Substitutions in a nanobody designed against ClpS

The target is an adaptor protein ClpS core domain-containing protein from the Bacteroidota/Chlorobiota group.

Target sequence: MEEVKTFSGSGTGQDVERKLILFNSNHFWEEVITQLQKATGFDLVHCEQIAIIAHTKGKAVVKSGDMEDLMKIESILKEINLVTKIE

Starting nanobody: QGQLVESGGGLVQPGGSLRLSCADAGSTSGLSPMAWYRQAPGKERELVARIFRGSFTEYADFVKGRFTISRDNAKSTLYLQMNSLKPEDTAMYYCAREEWRPSGINPYWGQGTRVTVSA

Structure prediction before any mutation:
Amino acid sequence: MEEVKTFSGSGTGQDVERKLILFNSNHFWEEVITQLQKATGFDLVHCEQIAIIAHTKGKAVVKSGDMEDLMKIESILKEINLVTKIE
Amino acid sequence: QGQLVESGGGLVQPGGSLRLSCADAGSTSGLSPMAWYRQAPGKERELVARIFRGSFTEYADFVKGRFTISRDNAKSTLYLQMNSLKPEDTAMYYCAREEWRPSGINPYWGQGTRVTVSA
């Protein structure tokens, strides 16, 4: 099977809305909730919803926004090696 | 983790009510989900209701609004208010502290309290 990856041009995607994705990982529930609260400032109910979706569906959208904002959140999530991706 | 101790079970007529309590002497953070499960003779243990620290709750389909789970975090106590009880609700009821992991949910069980619903 052959796979060819092609990048279309250098982008001006600074204003493009992106999504920060949290994937399910081998962490205790409390670790995930605590780190989500720290990274996002969301209330407990919101963080629990994200964690439930990540646990049950394999991944969840944490937040949509600009790249700079999402990278700050992602860096905090990765302090405990949570698995994330900005799309 | 401490021991979970259930109480409040008993014999009740159809249509009656019971309130189950679960004392959690060893809760560490209070962030773990808590749940009630039940097991009728010859059947597998099944989820009745779950509550998260925030306020999110989940109920089994058979509950149909008859039961309400609640949590008093200051007293480390979990409750299940059971109304409009039916004979099919007859079972041993277990309190659980749930460890959620990618591999699944690993409940830590109490000893259980018996609920019998019969005319």

All structures and outcomes described here are computed predictions, and none has been checked by experiment.

The first step makes S55→D in the nanobody's CDR2 and W100→P in its CDR3, numbering each chain sequentially. The starting design has no reliable placement on the target, so neither old residue has contacts to assign. The predicted effect is negative. The variant cannot be placed either, which leaves the reason unclear.

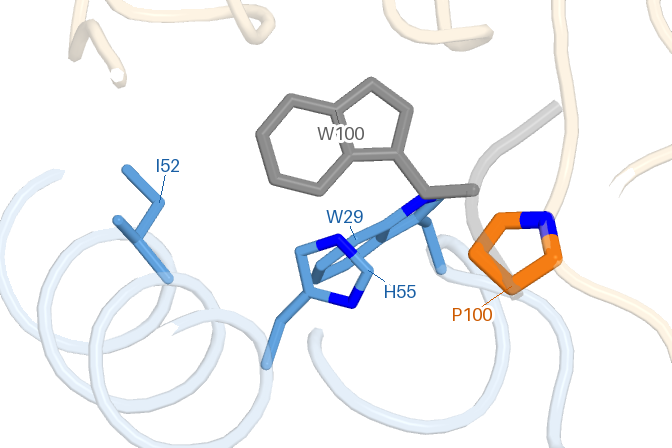
W100→P is shown with the old side chain in gray, the new one in orange, and target W29, I52 and H55 in blue. In every panel, a dashed line is a polar contact in that particular model; the description keeps to bonds found in a majority of the models.

Again from the start, S29→G and L31→V alter CDR1 while S55→Y enlarges a CDR2 side chain. The combination is predicted to be harmful. Its position on the target remains uncertain, so no contact accounts for the loss.

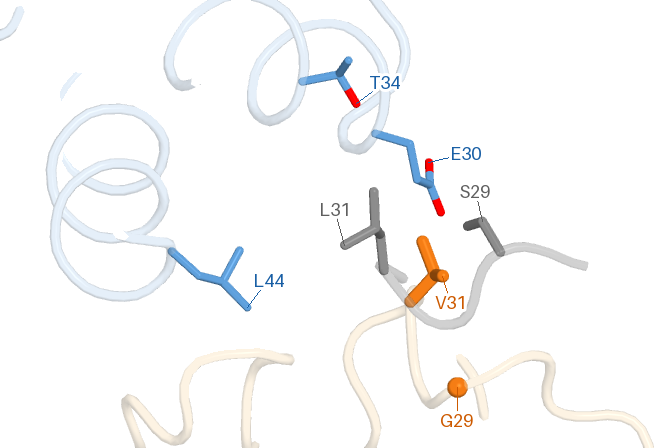
L31→V and S29→G are shown with target E30, T34 and L44.

The third step applies L31→D, R53→K and S55→N to the start. The predicted effect is negative, with the docking still unresolved. Replacing leucine with a carboxylate is the sharpest chemical change, but its share cannot be separated out.

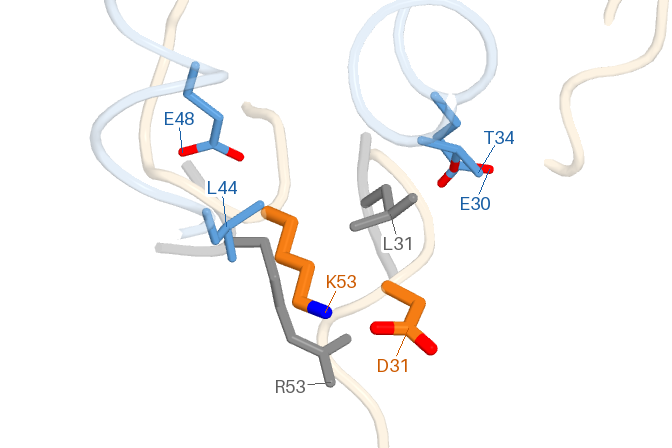
L31→D and R53→K appear with target E30, T34, L44 and E48.

Next, L31→R, G54→R and E99→V change one position in each loop of the start. Together they are predicted to be harmful. They make the nanobody more positively charged, but yield no dependable interface to interpret.

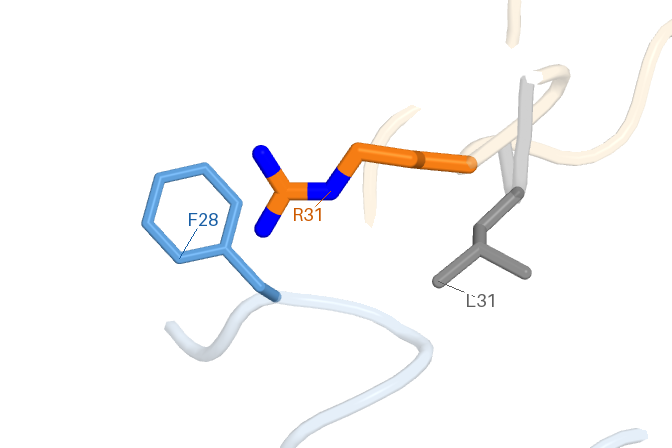
L31→R is drawn with target F28, the old binder overlaid on the new pose.

The fifth step introduces S55→Y, E99→I and P102→G into the start. This set is predicted to be helpful and becomes the parent sequence. The nanobody now has a defined position: its Y55 rests on target V45 and hydrogen-bonds to E48, its I99 grazes target W29 and H55, and its G102 brushes target N24 and S25. Since Y55 also appeared in an unsuccessful set, the CDR3 substitutions may matter here, perhaps because removing proline frees the loop's backbone.

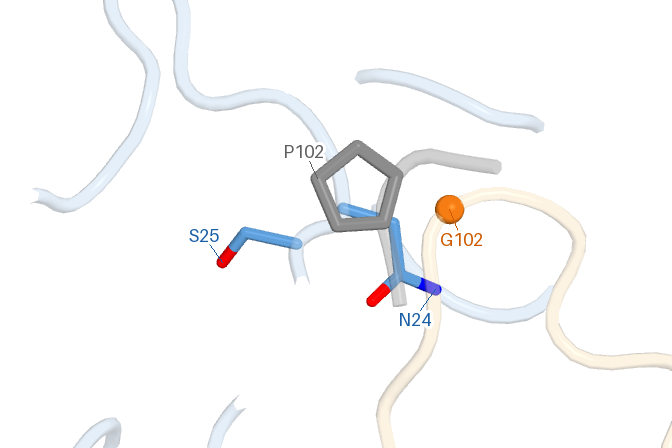
P102→G is drawn with target N24 and S25, the old binder overlaid on the new pose.

On this parent sequence, L31→I and R50→T replace residues that lie against target E30 and T56, respectively. The predicted effect is negative, and neither is kept. The placement becomes uncertain again, possibly because the two beta-branched side chains cannot reproduce those contacts.

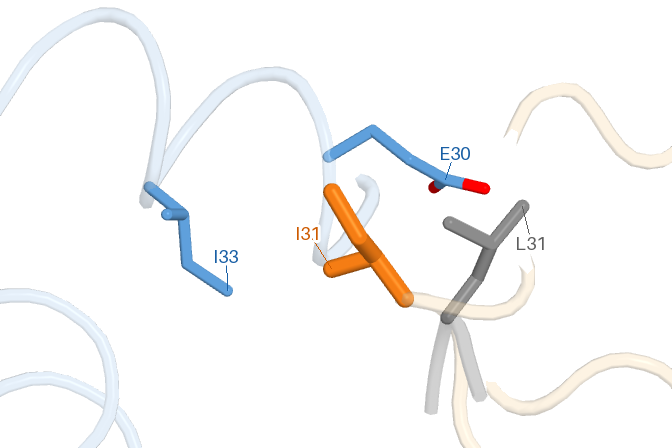
L31→I is shown with target E30 and I33.

The seventh step pairs E98→F with I99→N. Binder E98 has a backbone hydrogen bond with target W29 and also hydrogen-bonds to H55, while binder I99 only skims those residues. The pair is predicted to be very harmful and is dropped. No trustworthy arrangement survives. Phenylalanine lacks glutamate's hydrogen-bonding side chain, a plausible cause, although the asparagine may contribute.

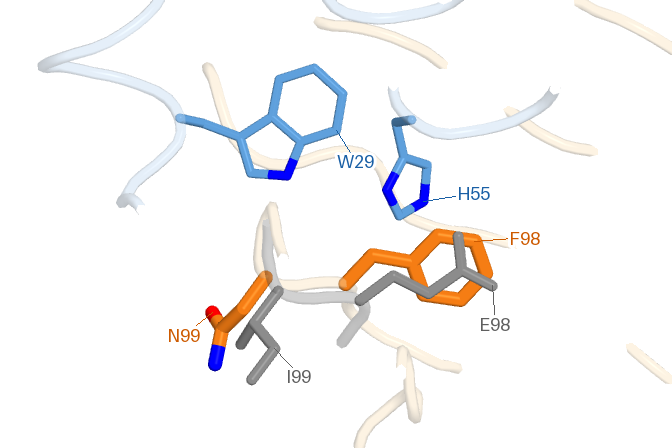
E98→F and I99→N appear with target W29 and H55.

Then come L31→V, Y55→G and F56→L. In the parent sequence, L31 touches target E30, Y55 engages target V45 and E48, and F56 lies on target I52. The predicted effect is strongly positive, and all three are carried forward. The nanobody shifts, settling L56 against target V45, E48 and Q49, while V31 stays on target E30 and G55 scarcely reaches target E48. Binder R53 moves its packing from target E48 to L44, and both R53 and G54 gain backbone hydrogen bonds to target E48. Binder P33 and R50 give up contacts with target I52 and T56, respectively. Removing two aromatic rings probably lets the CDR2 main chain approach the helix, though no substitution is isolated.

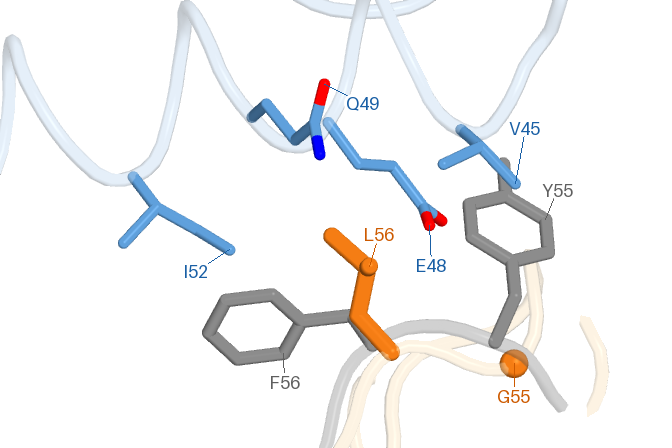
F56→L and Y55→G are drawn with target V45, E48, Q49 and I52, the old binder overlaid on the new pose.

The ninth step makes V31→L and L56→I, where the valine touches target E30 and the leucine covers target V45, E48 and Q49. These are predicted to be very harmful, so the parent sequence stands. The nanobody moves again, with L31 reaching target E30 and L44 but I56 holding no lasting contact. Binder R53 gains a salt bridge to target E48, and W100 meets target L22 and N24. However, the main-chain bonds from W100 to target W29 and from G102 to target H27 disappear, as does R101's contact with target F28. Isoleucine, branching nearer the backbone, may fit the helix poorly and unsettle both loops.

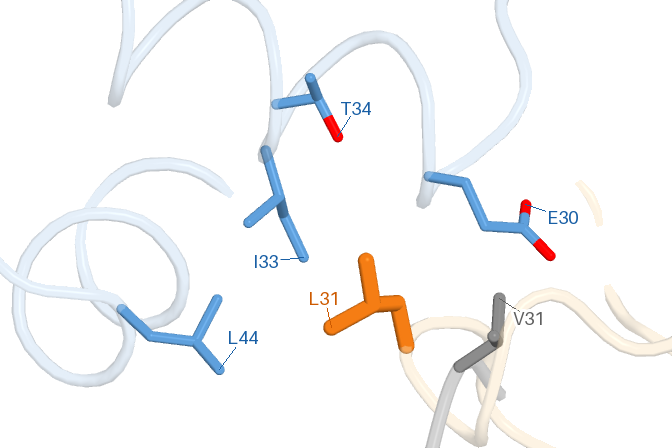
V31→L is shown with target E30, I33, T34 and L44.

V31→L is next paired with I99→E, replacing residues that touch target E30 and F28, respectively. The predicted effect is positive, giving a new parent sequence. Binder L31 lies against target E30 and I33 and makes a backbone hydrogen bond to target W29. Binder E99 retains the contact with target F28, presumably through its methylene groups. Leucine's longer reach may help, as may a polar tip at position 99. The result also points to I56 as the likelier problem in the previous step.

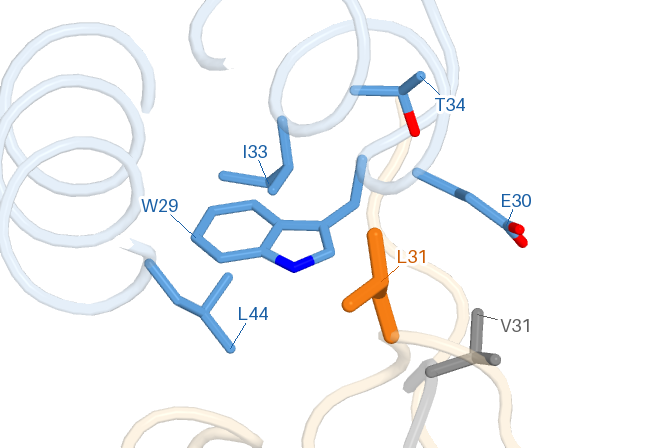
V31→L appears with target W29, E30, I33, T34 and L44.

The eleventh step combines S32→Y and G102→Q. Binder S32 has no persistent partner, whereas G102 forms backbone hydrogen bonds with target N24, H27 and H55. The predicted effect is strongly negative, and the pair is discarded. The nanobody can no longer be placed with confidence. Glycine probably permits a close approach or backbone turn that glutamine cannot, though the bulky tyrosine could also interfere.

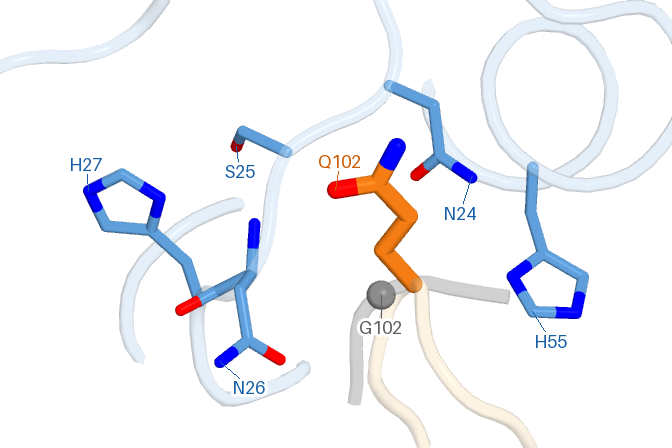
G102→Q is shown with target N24, S25, N26, H27 and H55.

S32→G, P33→T and G54→Y follow. In the parent sequence, S32 is largely free of the target, P33 rests on target W29, and the G54 backbone bonds to target E48. The set is predicted to be very harmful and is not retained. Binder Y54 keeps that bond and spreads over target I33, L44, V45 and E48, and other contacts appear, including a salt bridge from R53 to target E30. Yet G32 and T33 only graze target E30 and W29, respectively, and L31 loses target W29, E30 and I33. The gains apparently cannot repay the loosening of CDR1.

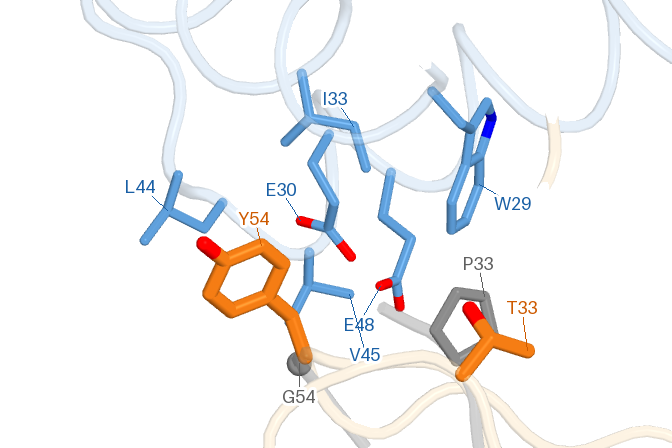
G54→Y and P33→T appear with target W29, E30, I33, L44, V45 and E48.

The thirteenth step makes L31→I and R101→T. Binder L31 engages target W29, E30 and I33, while R101 runs along target N26, H27 and F28 and hydrogen-bonds to N26. The predicted effect is strongly negative, leaving the parent sequence unchanged. Binder I31 preserves leucine's contacts, but T101 retains only target F28, adding a backbone bond to target H55. CDR3 finds some new partners, while G102 loses its bonds to target H27 and H55. That rearrangement suggests that shortening residue 101 is the greater cost.

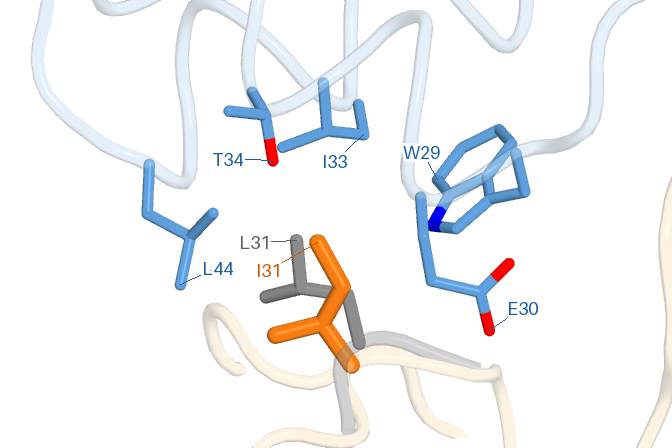
L31→I is shown with target W29, E30, I33, T34 and L44.

Another step brings together G54→V, W100→M and G102→N. Binder G54 bonds to target E48, and G102 to target N24, H27 and H55, all through the backbone. Binder W100 sits against target W29 and H55 and pairs main chains with W29. The substitutions are predicted to be very harmful and are set aside. With no dependable structure the cause is uncertain, although adding side chains at both glycines and removing the indole could each disturb the fit.

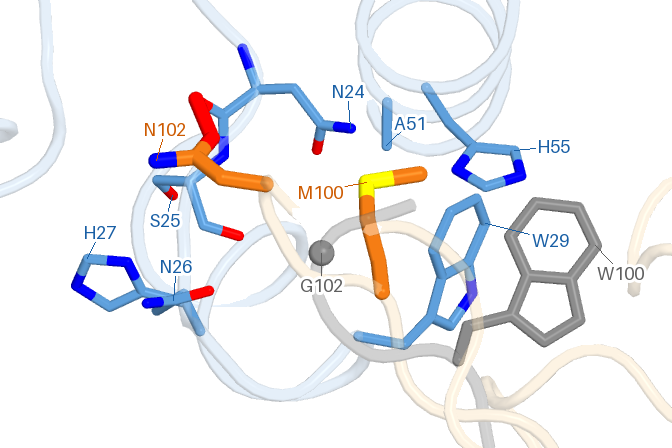
G102→N and W100→M appear with target N24 through H27, W29, A51 and H55.

The fifteenth step changes CDR3 with E99→L, R101→I and S103→N. The glutamate touches target F28, the arginine spans target N26 to F28, and the serine lightly meets target N24 and H55. A strongly negative effect is predicted, so none is kept. Binder L99 holds target F28 and adds a backbone bond to target W29, but I101 touches only target N26 and N103 has no stable partner. Farther away, L31 loses its bond to target W29 and L56 leaves target V45 and E48. As with threonine, a short branched residue at 101 may seat the loop differently, affecting the other loops too.

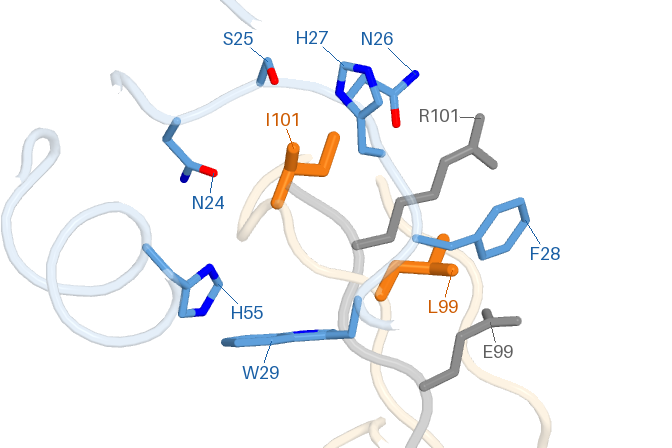
R101→I and E99→L are shown with target N24 through W29 and H55.

R53→G, E99→I and W100→F make up the sixteenth step. Binder R53 lies on target L44 and bonds to E48 through its backbone, E99 touches target F28, and W100 engages target W29 and H55. This combination is predicted to be very harmful. The nanobody shifts, and F100 nestles among target residues including H27, W29, V32, A51, A54 and H55, pairing main chains with H27 instead of W29. Binder I99 keeps target F28 and gains a backbone bond to W29. Meanwhile G53 hardly reaches target E48, L56 leaves target V45 and E48, and L31 loses its bond to target W29. Accommodating the phenyl ring may pull the other loops away, or losing the arginine may release them.

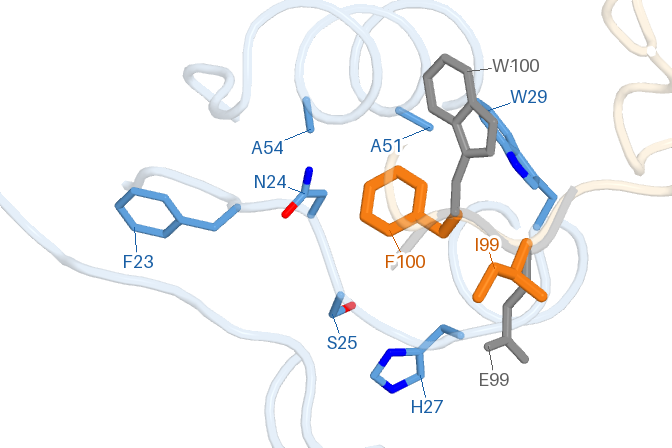
W100→F and E99→I are drawn with target F23, N24, S25, H27, W29, A51 and A54, the old binder overlaid on the new pose.

The best design overall comes from the tenth step. It has a confidently modelled interface and is predicted to be far better than the start. Because positions 31 and 99 return to their original residues, it differs only by S55→G, F56→L and P102→G.

Final nanobody: QGQLVESGGGLVQPGGSLRLSCADAGSTSGLSPMAWYRQAPGKERELVARIFRGGLTEYADFVKGRFTISRDNAKSTLYLQMNSLKPEDTAMYYCAREEWRGSGINPYWGQGTRVTVSA

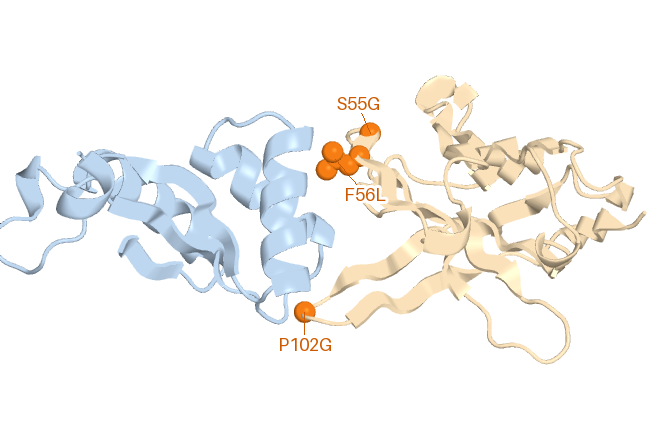
The whole final complex shows the target in pale blue and the binder in pale orange, with side chains that differ from the start as orange spheres.

The predictions favor a binder that combines close backbone hydrogen bonding with packing from all three loops, although these preferences are inferred from grouped substitutions. In CDR1, they favor leucine at 31 against target E30 and I33, and proline at 33 on target W29. In CDR2, aromatic F52 meets target W29 and I52, the long R53 side chain lies on target L44, and leucine at 56 covers target V45, E48 and Q49. Glycines at 54 and 55 appear to let the backbone reach target E48. In CDR3, the favored arrangement has E99 on target F28, tryptophan at 100 against target W29 and H55, a long polar arginine at 101 along target N26 to F28, and glycine at 102 bonding to target N24, H27 and H55.

The predictions disfavor designs with side chains added at 54 or 102, or with beta-branched residues at 56 or 101. They also disfavor extra contacts in one loop that come at the expense of L31, L56 or the backbone bonds of CDR3.